User: I have an antibody Fv designed against a thiamine-binding protein domain-containing protein.

Target: MIIAELTITPLGEGTSVSKFVKEAFKAIRATGLKIELTPMSTVVEASSIDDIFRAVKLGEEAMLKLGAKRIIIDIKIDHRLDKDATMESKKRAVMEE

Starting design: VH: QVQLQESGPGLVKPSETLSLTCTVSGFSVSSYDLHWVRQAPGKGLEWLGVIDIDGKTDYNTPFTSRLTISVDTSKNQFSLKLSSVTAADTAVYYCAREDNLYFDHWGQGTLVTVSS VL: EIVLTQSPDFQSVTPKEKVTITCRASQSVDLALHWYQQKPDQSPKLLIKHASELVSGIPSRFSGSGSGTDFTLTINSLEAEDAATYYCQQGFNDPVTFGQGTKLEIK

How does it sit on the target?

Reply: The structures and binding outcomes here are all in silico predictions, not measurements. Numbering runs sequentially along the heavy chain (HC) and light chain (LC), without an antibody scheme.

The Fv covers a largely helical, positively charged patch. HC Asp52 and Glu98 form salt bridges with target Lys22 and Arg29, respectively, as LC Asp30 and Asp94 do with target Arg54 and Lys26. Target Ala30 is surrounded by HC Leu101 and LC Leu31, Ala32 and Phe92, while LC His50 rests against target Gly32, in a loop.

Each design is compared with the template, the best sequence so far, from which it is made.

User: What do LC E53K and N93E do together?

Reply: This design ranks higher and becomes the template. LC Glu53 only grazes target Gly32, whereas the lysine hydrogen-bonds to its backbone. At LC 93, a marginal contact with target Lys26 gives way to a salt bridge with target Lys65. Both are plausible gains, but the pair shares the credit.

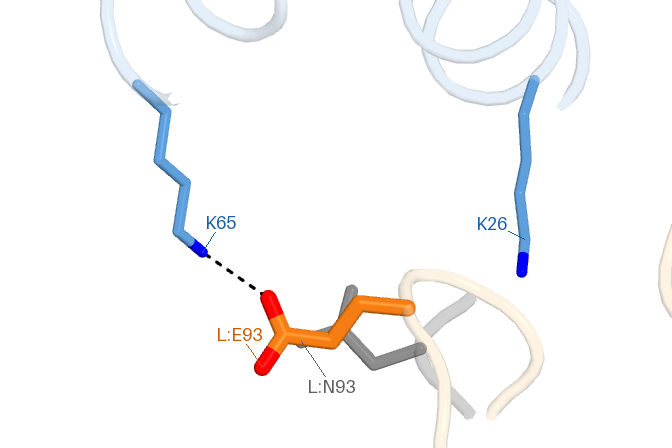
LC N93E beside target Lys26 and Lys65, with the old side chain gray, the new one orange and target residues blue. Only one of the repeated predictions is pictured each time, with dashes for its possible hydrogen bonds; a bond that most other predictions lack is treated as absent in the text.

User: What about LC E93V?

Reply: It ranks far lower, so LC Glu93 stays. Valine cannot keep the salt bridge to target Lys65, and the Fv has no reliable placement. The negative charge probably matters here.

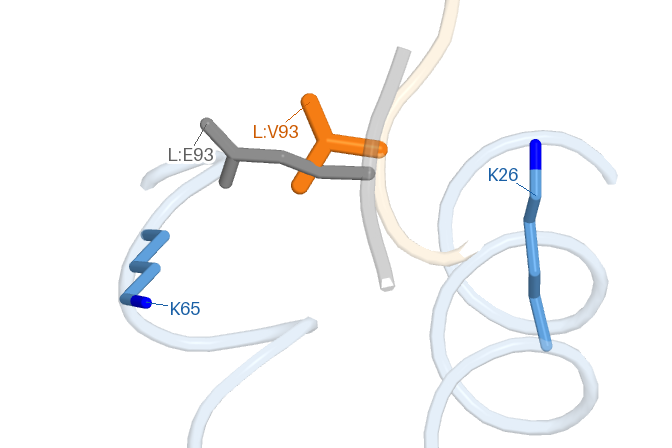
LC E93V with target Lys26 and Lys65.

User: How does LC A32M fare?

Reply: It is predicted to weaken binding greatly. LC Ala32 nestles against target Ala30, their backbones hydrogen-bonded. With methionine the arrangement is uncertain, but such a close approach likely leaves no room for a long side chain.

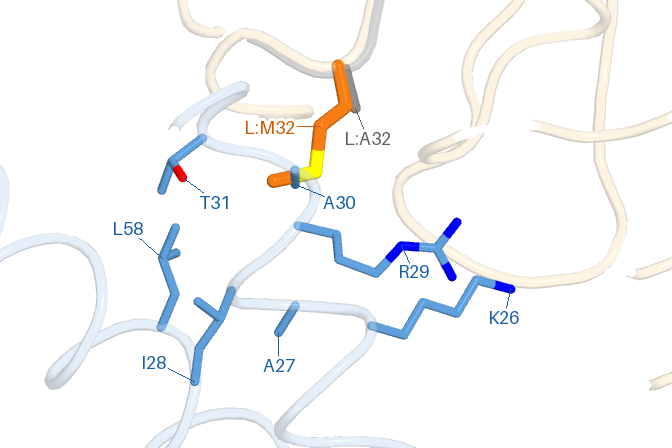
LC A32M laid onto the template's pose, with target residues including Arg29, Ala30 and Thr31.

User: And LC A32L?

Reply: This also underperforms badly in silico, and the template keeps alanine. No dependable complex emerges to replace the snug fit on target Ala30. Leucine and methionine are both nonpolar, like alanine, which points to size as the problem.

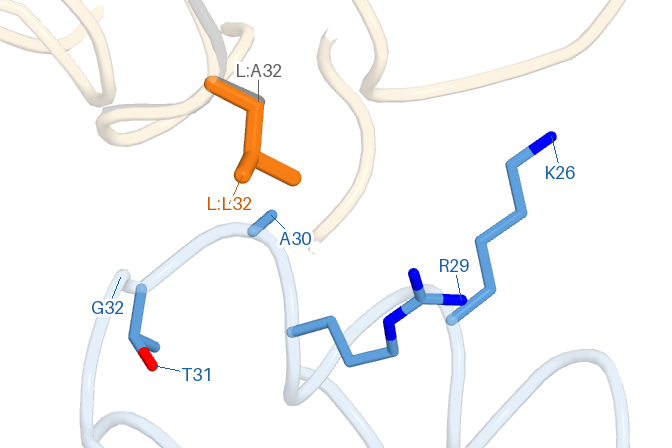
LC A32L overlaid on the template's pose, near target Lys26 and Arg29 through Gly32.

User: What happens with HC L101A?

Reply: The design ranks lower, and leucine is retained. HC Leu101 lies across target Lys26, Arg29 and Ala30, while alanine just brushes Arg29. Lysine and arginine have long hydrocarbon stems beneath their charges, and a methyl group is presumably too short to cover them.

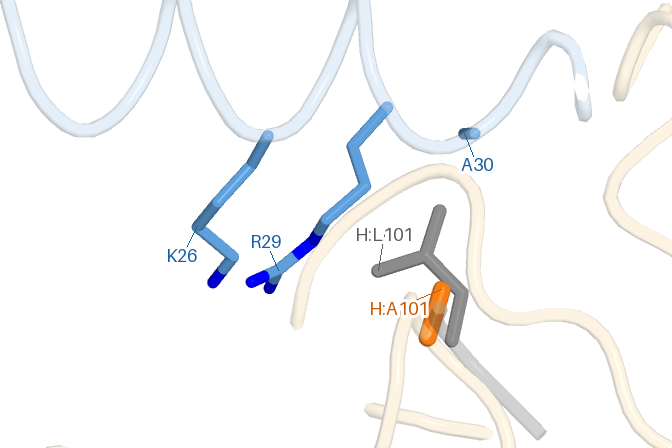
HC L101A with target Lys26, Arg29 and Ala30.

User: What does HC D54Y do?

Reply: It ranks far below the template and is dropped. HC Asp54 makes only a glancing contact with target Lys22, yet the tyrosine design cannot be placed with confidence. Lost charge or added bulk may contribute, though that contact alone does not explain so large a fall.

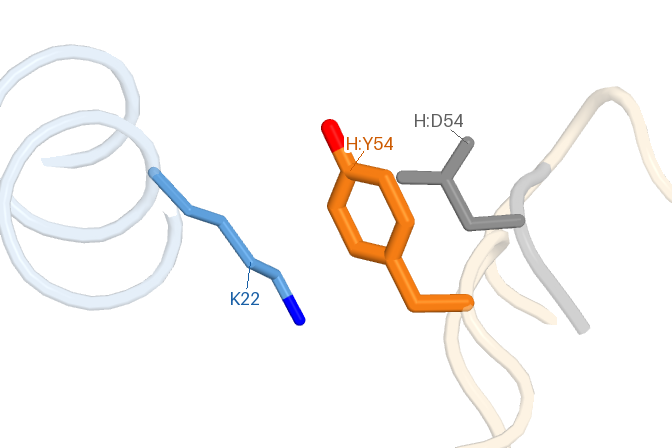
HC D54Y beside target Lys22.

User: How about LC K53D?

Reply: The substitution is predicted to weaken binding. LC Lys53 hydrogen-bonds to the backbone of target Gly32, while aspartate makes no lasting contact. It is shorter and cannot donate a hydrogen bond to a backbone carbonyl, which may account for the loss.

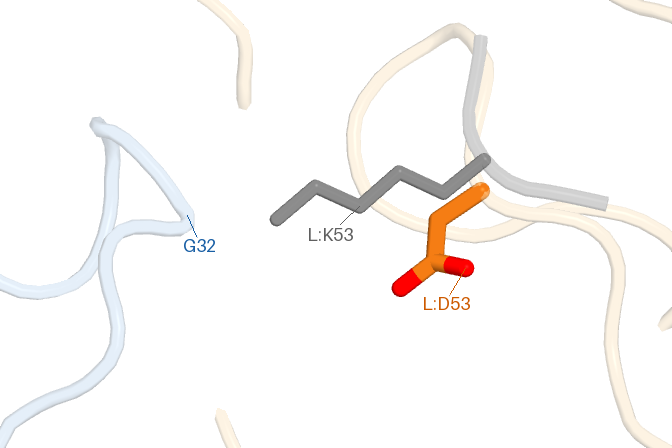
LC K53D with target Gly32.

User: And LC K53I?

Reply: It ranks much lower, so lysine carries forward. Isoleucine's side chain cannot hydrogen-bond to target Gly32, and the binding mode is unresolved. Glutamate and aspartate also lack a donor, so a long donor seems to suit this position. The contacts do not show why isoleucine costs more than aspartate.

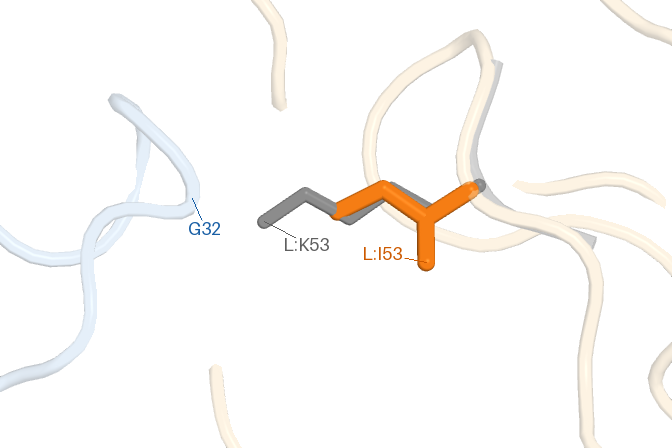
LC K53I beside target Gly32.

User: What is the effect of HC E98R?

Reply: The design underperforms severely in silico and is set aside. HC Glu98 forms a salt bridge with target Arg29, and the arginine version finds no convincing fit. Reversing the charge probably turns attraction into repulsion.

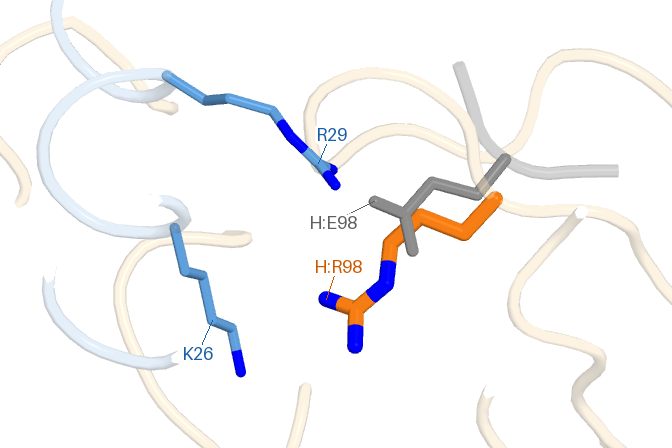
HC E98R with target Lys26 and Arg29.

User: How does LC L31F fare?

Reply: It outperforms the template in silico and replaces it. Leucine rests on target Thr31; phenylalanine keeps that contact and reaches target Arg54 too. A flat ring can lie well against arginine, which may explain the gain. The backbone hydrogen bond from LC 31 to target Ala30, present in the starting design, also returns, and neighboring LC Asp30 now touches that alanine.

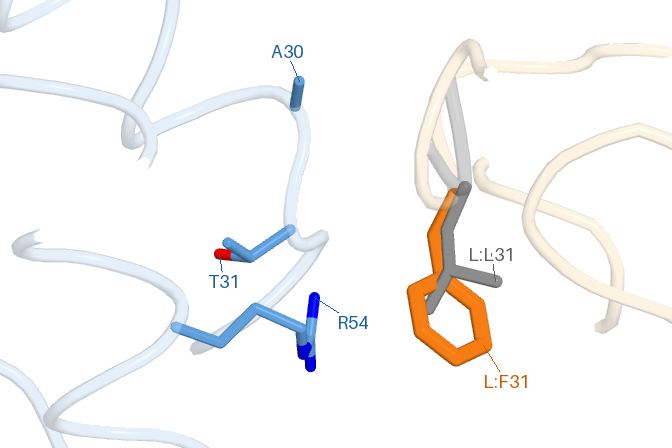
LC L31F with target Ala30, Thr31 and Arg54.

User: What about HC N100Q with LC F92V?

Reply: Together they rank far lower, and neither is kept. In the template, HC Asn100 skims target Arg29, while LC Phe92 presses against target Ala30 and Leu58. The new design has no trustworthy pose. Valine may be too small to span that nonpolar patch, but this comparison cannot separate the substitutions.

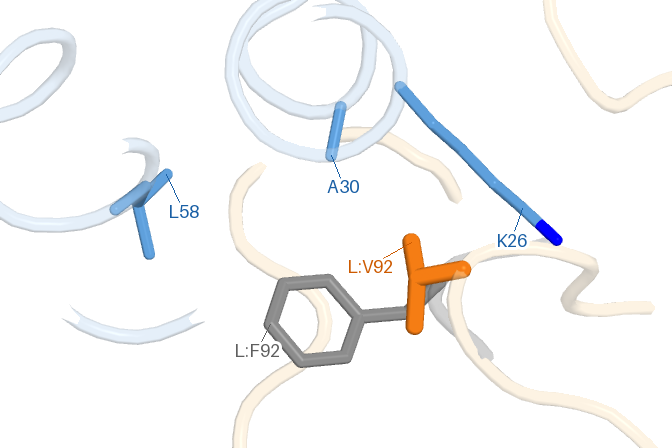
LC F92V laid onto the template's pose, with target Lys26, Ala30 and Leu58.

User: And HC E98Y with LC D30W?

Reply: This pair is predicted to weaken binding sharply, so the template stands. LC Asp30 forms a salt bridge with target Arg54 and contacts target Ala30 and Leu58, while HC Glu98 only just reaches target Arg29 in this template. With both replaced, the complex is poorly defined. Trading acids for bulky rings likely suits this basic surface badly, though either substitution could dominate.

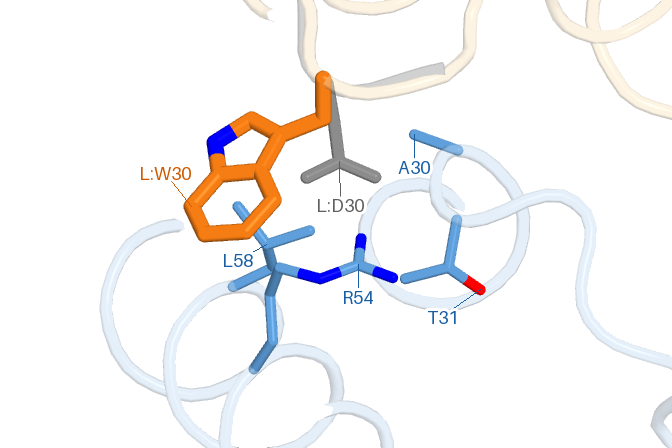
LC D30W overlaid on the template's pose, with target Ala30, Thr31, Arg54 and Leu58.

User: What does HC K56D do?

Reply: It is predicted to strengthen binding, and this design becomes the template. HC Lys56 has no consistent partner on the target, whereas aspartate forms a salt bridge with target Lys22. The gain plausibly comes from offering that lysine an opposite charge in place of a like one.

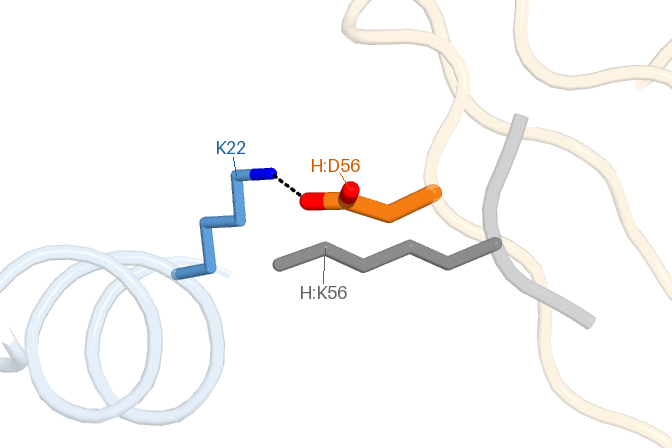
HC K56D beside target Lys22.

User: What happens when HC E98R is combined with HC L101Y?

Reply: The design ranks far lower and is not carried forward. It replaces both the salt-bridge partner of target Arg29 and the leucine covering target Lys26, Arg29 and Ala30, and its placement is unreliable. HC E98R alone is very costly on an earlier template, so this says little about tyrosine.

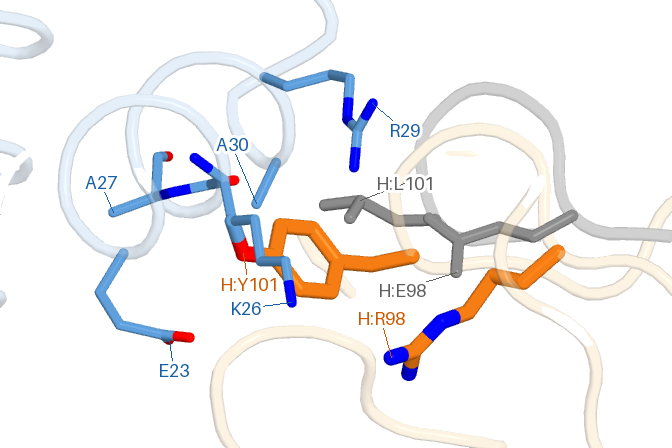
HC L101Y and E98R, with target residues including Lys26, Arg29 and Ala30.

User: How about LC D30S?

Reply: In silico it underperforms by a wide margin, so aspartate stays. Serine still touches target Ala30 but loses the salt bridge to target Arg54 and the contact with target Leu58. Being small and polar is apparently insufficient without the charge.

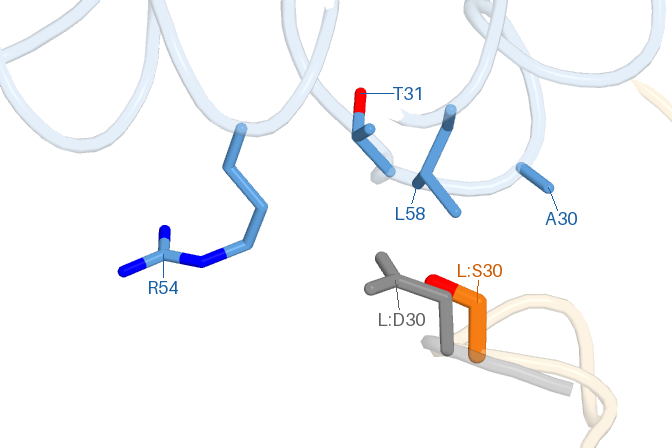
LC D30S with target Ala30, Thr31, Arg54 and Leu58.

User: What does HC N100Q do alone?

Reply: It ranks lower, and asparagine remains. Glutamine lies against target Arg29, which asparagine hardly reaches, so the contacts do not explain the decline. The fall is milder than when it is paired with LC F92V, suggesting that valine adds its own cost, although the templates differ.

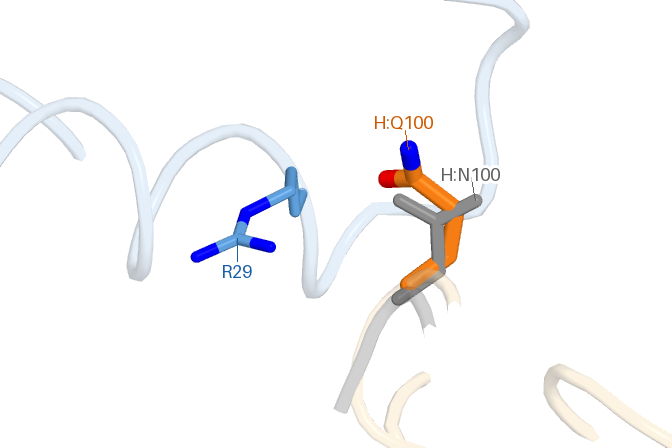
HC N100Q beside target Arg29.

User: Which design is best overall?

Reply: The one carrying LC L31F, E53K and N93E with HC K56D, which ranks far higher than the start and has a confidently predicted interface.

Its sequence: VH: QVQLQESGPGLVKPSETLSLTCTVSGFSVSSYDLHWVRQAPGKGLEWLGVIDIDGDTDYNTPFTSRLTISVDTSKNQFSLKLSSVTAADTAVYYCAREDNLYFDHWGQGTLVTVSS VL: EIVLTQSPDFQSVTPKEKVTITCRASQSVDFALHWYQQKPDQSPKLLIKHASKLVSGIPSRFSGSGSGTDFTLTINSLEAEDAATYYCQQGFEDPVTFGQGTKLEIK

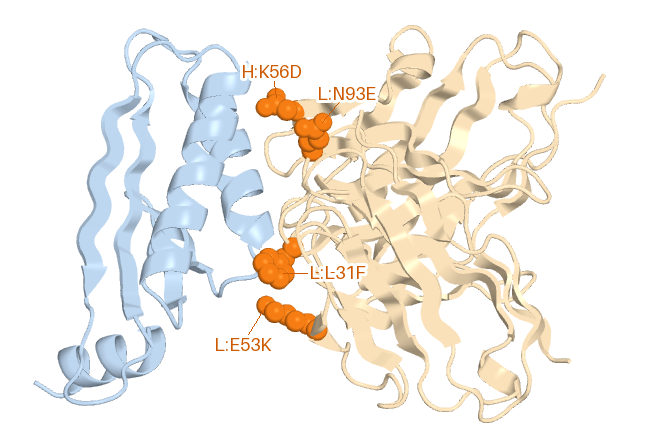
The whole final complex, with the target pale blue, the binder pale orange and side chains that differ from the start as orange spheres.

User: What does this target want from a binder?

Reply: The predictions favor acids facing its positive charges: HC Asp52, Asp54 and Asp56 around target Lys22, HC Glu98 at target Arg29, LC Asp30 at target Arg54, LC Glu93 at target Lys65 and LC Asp94 at target Lys26. HC Asp52 and LC Asp94 are never varied, so their roles rest on modelled contacts alone.

Around target Ala30, they favor nonpolar side chains of fitting size: a small alanine at LC 32, a leucine at HC 101, and phenylalanines at LC 31 and, less certainly, LC 92. Backbone hydrogen bonds complete the modelled fit, with LC Phe31 and Ala32 pairing with target Ala30, LC His50 with target Arg29, and the long donor LC Lys53 with target Gly32.

They disfavor removing or reversing the tested acids, enlarging LC Ala32, shrinking HC Leu101, lengthening HC Asn100 and losing the donor at LC 53.